# Recognition of a firefly phospholipid scramblase by a minibinder

The target was a phospholipid scramblase from Lampyrinae, a firefly subfamily, or possibly one domain of that protein.

Target sequence: MAEEIPLPVIDFQPQNGCIAKHAGLDDFKTVDELRLYPQRSTDYKYLVTNKQNDNMYKVQIDSEASHCQPQRPYTIQLLDNSDAPIMKITHSIGCESCFCCALPQKVDMFTPPDTPVGSLEQEWNLLYPTFAVKNENKEIMLRIEGPCSRLTCCSDPDFKIITPDGEKEIGQISREHYLYSKITFAETLDAKTKALLLGSCLVVNLTYWNV

Starting binder, 74 residues: DDDEFEPPDGYYGEYYNTPEFQYQYRFIRRLERLGFDVDRLAAMSPEELRRYLLEHREYFPGSPAYRYILAQAQ

The predicted pose of the binder on its target:
């Protein structure tokens, strides 16, 4: 009888700019959870699965931020099981010093052949990291909020995916016992939005969990 | 004199070990000890907060957390 707290059933569909088809994103239509498995000593940083652990994608990163320079330019490649490119995520701030690691992050996301899908842009906040998920027209579709830095106001270490007005939680990004990271959202979100959210989950993992 | 971060019971997340969290935590703790209204400051835009903190910089001599927050609040 007691239920786990389910993610809300979402009747909110964000304005996702042009709804033109992006080839290779159709597999997102049927998922409500994606899992990121860190890979050791391989050509890929992550393996992406559905919640049944079926392999869906592989992730490559073309450059890495140093410990002192986490804001170096990088490119994340999302590939299908046949190594065909699905989506590319580029860090737009090229900074070479530790002071620059304090700058708000901005990444842009593309489908082949460099067709813009949207962006993830940090909106700095005193209490917790906050990001705007934007469509290709720079309209805010969703926000992602990280754990609160004031422990008295927060006990949940997860990142929350919320509506732009902050009124509803529609998903989350979490770590599962250091085994994998997980992003959850309503199955009814359109495929393009789910792809942007997976890209956002990758950025969160690289920025805050660096596994 | 600033408190070290102590994670909540049962939590072992890598986020709490990040420099971002550590500096924000220490800065917020100092604001509380000095009697600043943290809720008011948190409601400010980054630009407003930066201006406010520059006007009150005498309360944060030699504070690495203060310098970090100023760099973020842009």

The site consisted largely of target loops, which presented the nonpolar W124, L126 and L127 near the charged R150. It extended to R175 on a strand and to the helical Y208 and W209. All structures and binding outcomes here were computed, and none was measured. Each mutant was built from the best design so far, called the parent sequence.

## 1. Positions 11, 20 and 67

The first mutant combined Y to D at position 11, E to R at position 20 and R to K at position 67. Y11, in helix 1, had rested against target P157, and E20, in helix 2, had hydrogen-bonded to target Y208. R67, in helix 5, had no stable contact.

Introducing these substitutions was predicted to raise binding, and the mutant became the parent sequence. D11 hydrogen-bonded to the backbone of target H177 and Y178, R20 to that of target C101, and K67 stayed free. The new bonds may have helped, but no substitution could be credited alone.

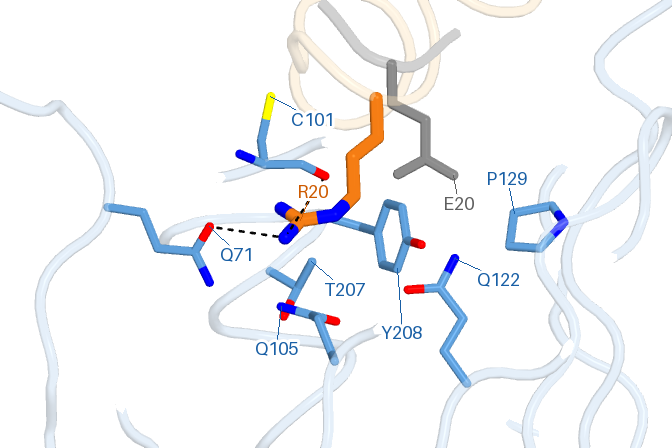
E to R at position 20 near target C101, Q105 and Y208, with the old side chain gray, the new one orange and target residues blue. Throughout, dashed lines are the polar contacts of just the one model drawn; the text follows the consensus of the predictions, so the two can differ.

## 2. Position 28

I to A at position 28 shortened a helix 2 side chain that lay against target L127, S149 and R150. Put simply, the modelled binder held the target less tightly, and I28 was kept. Alanine only grazed target L127, suggesting that this spot needed a larger nonpolar group.

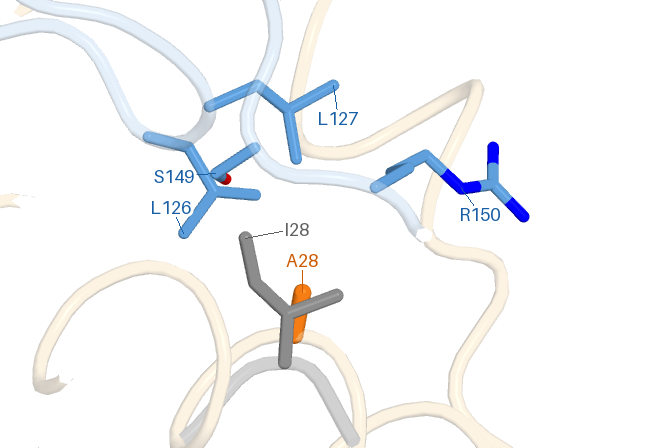
I to A at position 28, with target L126, L127, S149 and R150.

## 3. Positions 12 and 15

Y to F at positions 12 and 15 removed both hydroxyls. These helix 1 residues had touched the target at P157 (Y12) and at P147, F159 and Y208 (Y15), with Y15 also hydrogen-bonding to the backbone there.

The parent sequence was roughly matched in predicted binding and was retained. F15 lost the hydrogen bonds but kept its neighbors and added target P157, while F12 reached target D156, P157 and R175. The rings apparently mattered more than the hydroxyls.

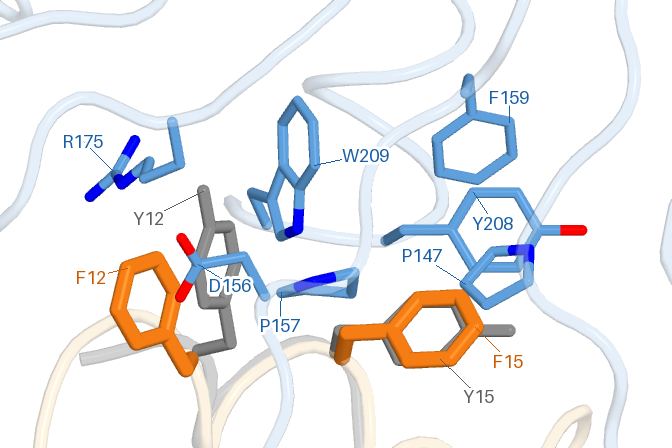
Y to F at positions 12 and 15, with target P147, P157, F159 and Y208.

## 4. Positions 15 and 20

Y to R at position 15 accompanied R to W at position 20. Y15 had nestled among target P147, F159 and Y208, while R20 had met target C101, Q105, T207 and Y208.

According to the model, the pair likely diminished binding greatly, and it was dropped. No reliable placement of the binder emerged. A charge in the nonpolar surroundings of position 15 was a plausible cause, though the bulky tryptophan could also have contributed.

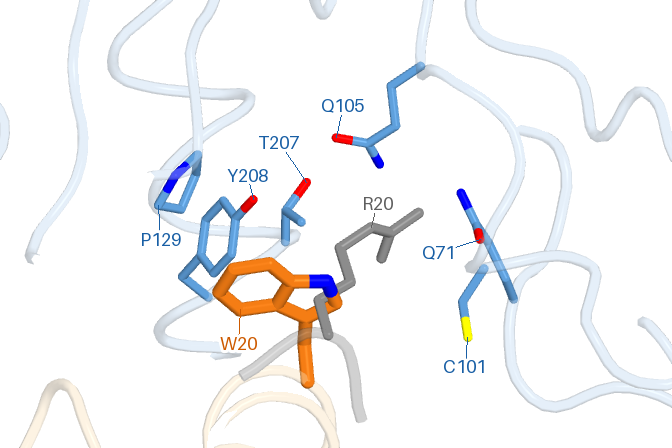
R to W at position 20, with the mutant laid onto the earlier pose near target C101, Q105 and Y208.

## 5. Position 67

K to V at position 67 replaced a residue with no lasting hold on the target. Introducing valine was predicted to strengthen binding, giving a new parent sequence. V67 made no stable contact either, although binder I28 gained target L126 and binder I69 regained target W124. Any benefit was presumably indirect.

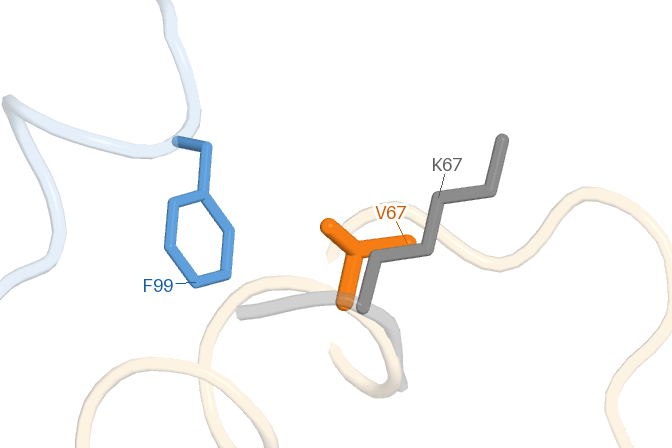
K to V at position 67, with target F99.

## 6. Position 20

R to E at position 20 restored the starting residue. The arginine now lay against target Q105 and Y208 and hydrogen-bonded to target Q122. In short, the binder was expected to stick less tightly, so R20 stayed. E20 kept only target Y208, and the lost contacts may have been the cost in this background.

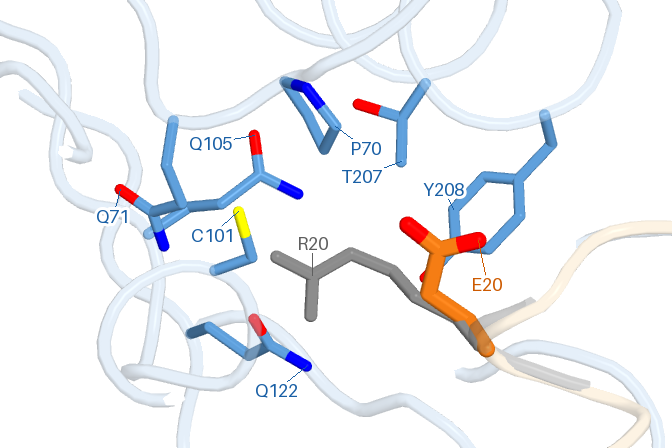
R to E at position 20, with target Q105, Q122 and Y208.

## 7. Position 18

T to M at position 18 lengthened a loop residue that leaned on target Y208. The parent sequence remained the better binder in the prediction. M18 additionally reached target W209, but binder E14 lost its salt bridge to target R175, and binder Y15 left target F159 and Y208. The longer side chain seemed to displace helix 1.

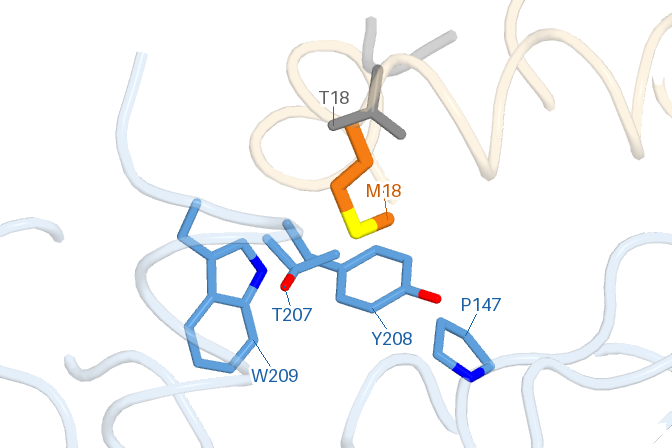
T to M at position 18, with target Y208 and W209.

## 8. Position 31

L to I at position 31 shifted the branch point of a helix 2 residue that just brushed target L126. By the model's account, this likely weakened binding, and L31 was retained. I31 actually sat more fully against target L126, so the contacts did not explain the result. Isoleucine's lower helix propensity was one possibility.

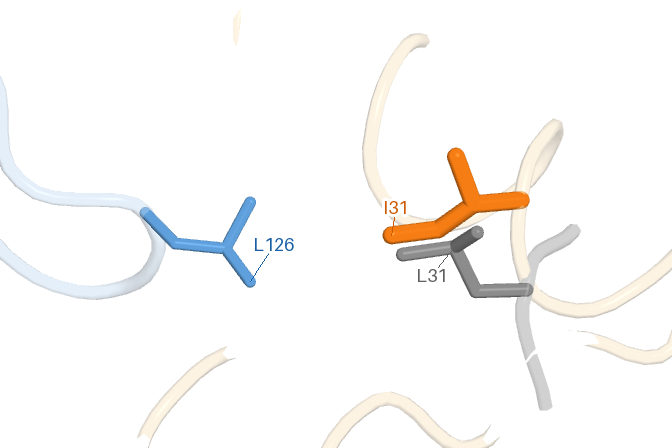
L to I at position 31, with target L126.

## 9. Positions 20 and 24

R to E at position 20 was paired with Q to R at position 24. R20 had engaged target Q105, Q122 and Y208. Q24, one helical turn away, had hydrogen-bonded to the backbone of target N125 and L126.

Introducing both was predicted to raise binding, and this mutant became the parent sequence. R24 preserved those bonds and extended along target L127, Y128 and P129, while E20 hydrogen-bonded to target Q122 and Y208. Because E20 alone had fared worse on the same parent, the gain pointed to R24. Its longer reach, perhaps aided by the opposite charge of E20, was the likely reason.

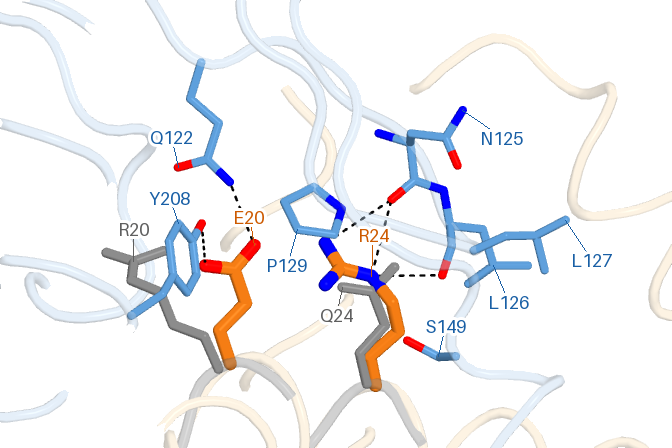
Q to R at position 24 and R to E at position 20, with target Q122, N125, L126, P129 and Y208.

## 10. Position 5

F to H at position 5 altered a loop residue that had touched target L151 in the starting design but no longer did. Put simply, the modelled binder stuck about as before, and the parent sequence stood. H5 also found no stable partner, consistent with a position outside the interface.

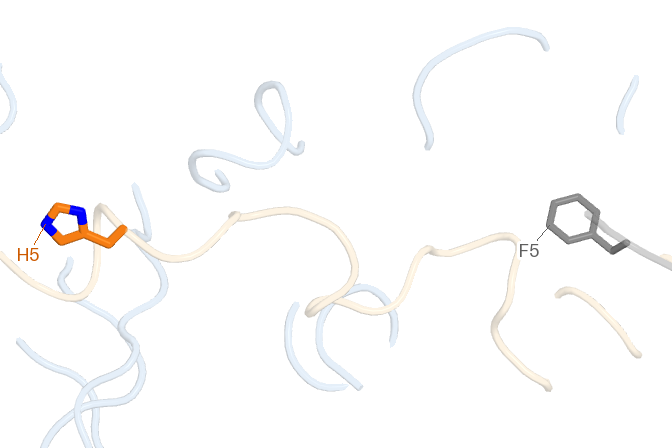
F to H at position 5, with the old binder laid onto the new pose and no target residue close enough to draw.

## 11. Position 11

D to E at position 11 lengthened the acid that hydrogen-bonded to the backbone of target H177 and Y178. The mutant about equalled the parent sequence in computed binding and was not adopted. E11 bonded to the same backbone, so either carboxylate appeared to serve.

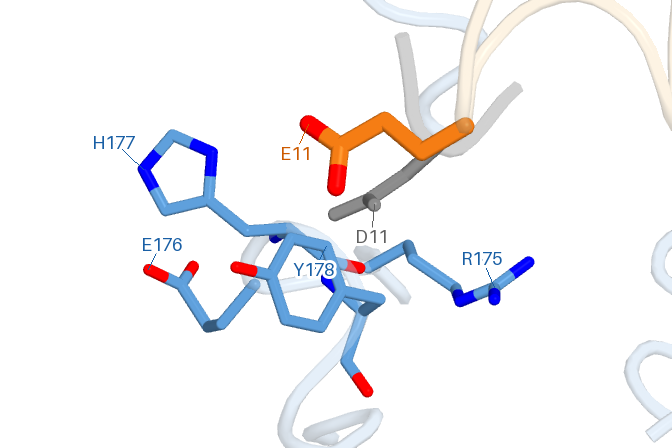
D to E at position 11, with target H177 and Y178.

## 12. Positions 14, 27 and 71

This mutant carried E to R at position 14, F to K at position 27 and A to V at position 71. E14 had formed a salt bridge with target R175, F27 had covered target L126, and A71 had skimmed target A102.

The model indicated that binding likely fell sharply, and the mutant was discarded. It had no dependable bound structure. Repulsion between R14 and target R175, or a lysine against target L126, could have been responsible, but the three effects were inseparable.

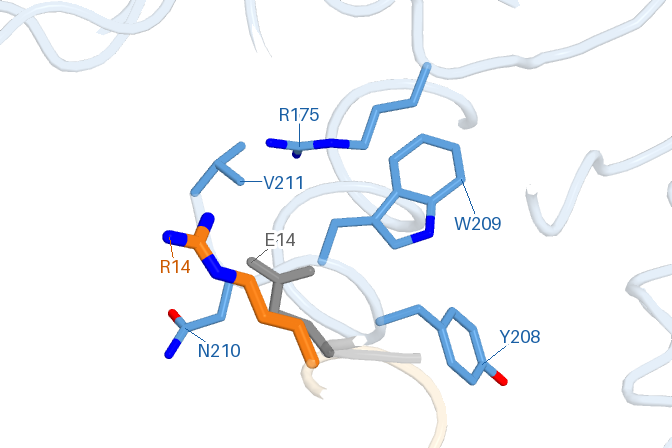
E to R at position 14, with target R175, Y208 and W209.

## 13. Position 5

F to T at position 5 removed a ring that had no persistent target contact. Introducing threonine was predicted to leave binding essentially intact, and F5 was kept. T5 stayed unengaged as well, again suggesting a tolerant position.

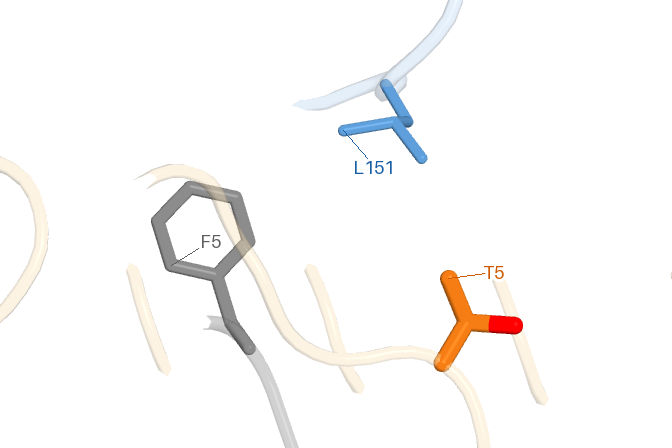
F to T at position 5, with the old binder laid onto the new pose near target L151.

## 14. Positions 11, 25 and 46

D to H at position 11 came with Y to H at position 25 and P to W at position 46. D11 had gripped the backbone of target H177 and Y178, Y25 had grazed target S149, and P46, in helix 4, had rested on target W124.

Simply stated, the binder was expected to hold less tightly, and the parent sequence stayed. H25 hydrogen-bonded to the backbone of target S149 and W46 still met target W124, but H11 lost its hold. That loss was a plausible, though not isolated, cause.

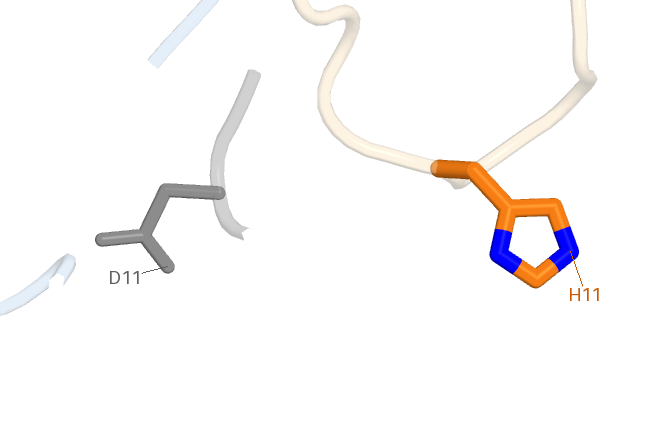
D to H at position 11, with the old binder laid onto the new pose and no target residue close enough to draw.

## 15. Position 49

L to A at position 49 trimmed a helix 4 residue lying against target W124. The parent sequence was outperformed in the prediction, and the mutant replaced it. A49 still touched target W124, while binder I28 and L41 gained target L126 and binder E20 gained target P129. The smaller side chain may have let the helices settle closer to this loop.

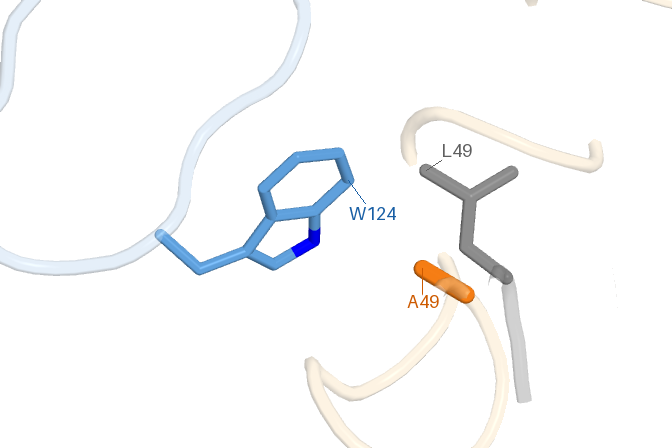
L to A at position 49, with target W124.

## 16. Position 28

I to K at position 28 put a charge where isoleucine had met target L126, L127, S149 and R150. From the model, this likely diminished binding severely, and I28 was kept. No credible complex was obtained. Lysine probably suited neither the target's leucines nor its positive R150, in keeping with the nonpolar need that alanine had suggested.

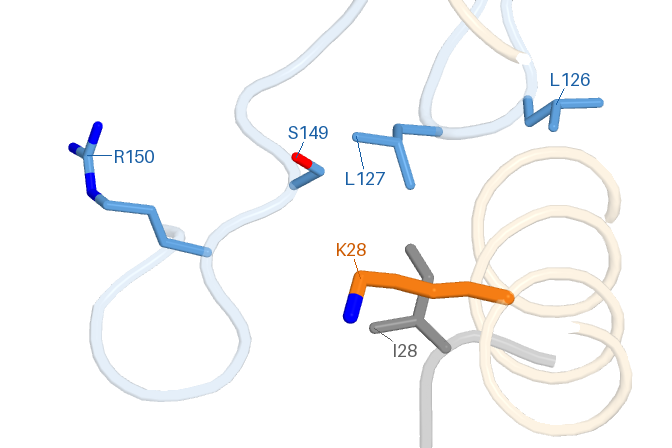
I to K at position 28, with target L126, L127, S149 and R150.

## The resulting design

The best design was mutant 15, which differed from the start by D11, R24, A49 and V67. It was predicted to bind far better than the starting binder, with a confidently modelled interface.

Final sequence: DDDEFEPPDGDYGEYYNTPEFQYRYRFIRRLERLGFDVDRLAAMSPEEARRYLLEHREYFPGSPAYVYILAQAQ

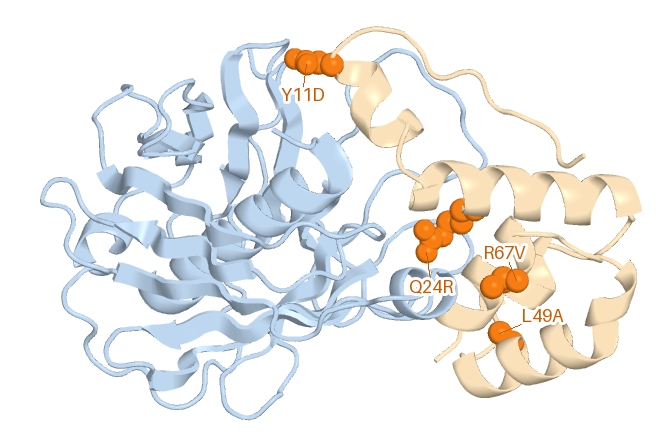
The whole final complex, with the target pale blue, the binder pale orange and side chains that differ from the start as orange spheres.

## What the target wanted

The predictions favored nonpolar cover for the target loop bearing W124, L126 and L127: isoleucine at binder position 28, flanked by F27, and a small residue at position 49. They also favored R24 along that loop's backbone, paired with E20 toward target Q122 and Y208.

In helix 1, the favored designs had an aromatic ring at position 15 among target P147, F159 and Y208, and an acid at position 11 for the backbone of target H177 and Y178. They retained salt bridges from E14 to target R175 and from E32 and D39 to target R150, although these were never tested singly. Away from direct contact, position 5 was tolerant and valine was preferred at position 67.

The predictions disfavored alanine and especially lysine at position 28, methionine at 18 and isoleucine at 31. Positive charges at positions 14, 15 and 27 were also suspect, though each was tried only alongside other substitutions.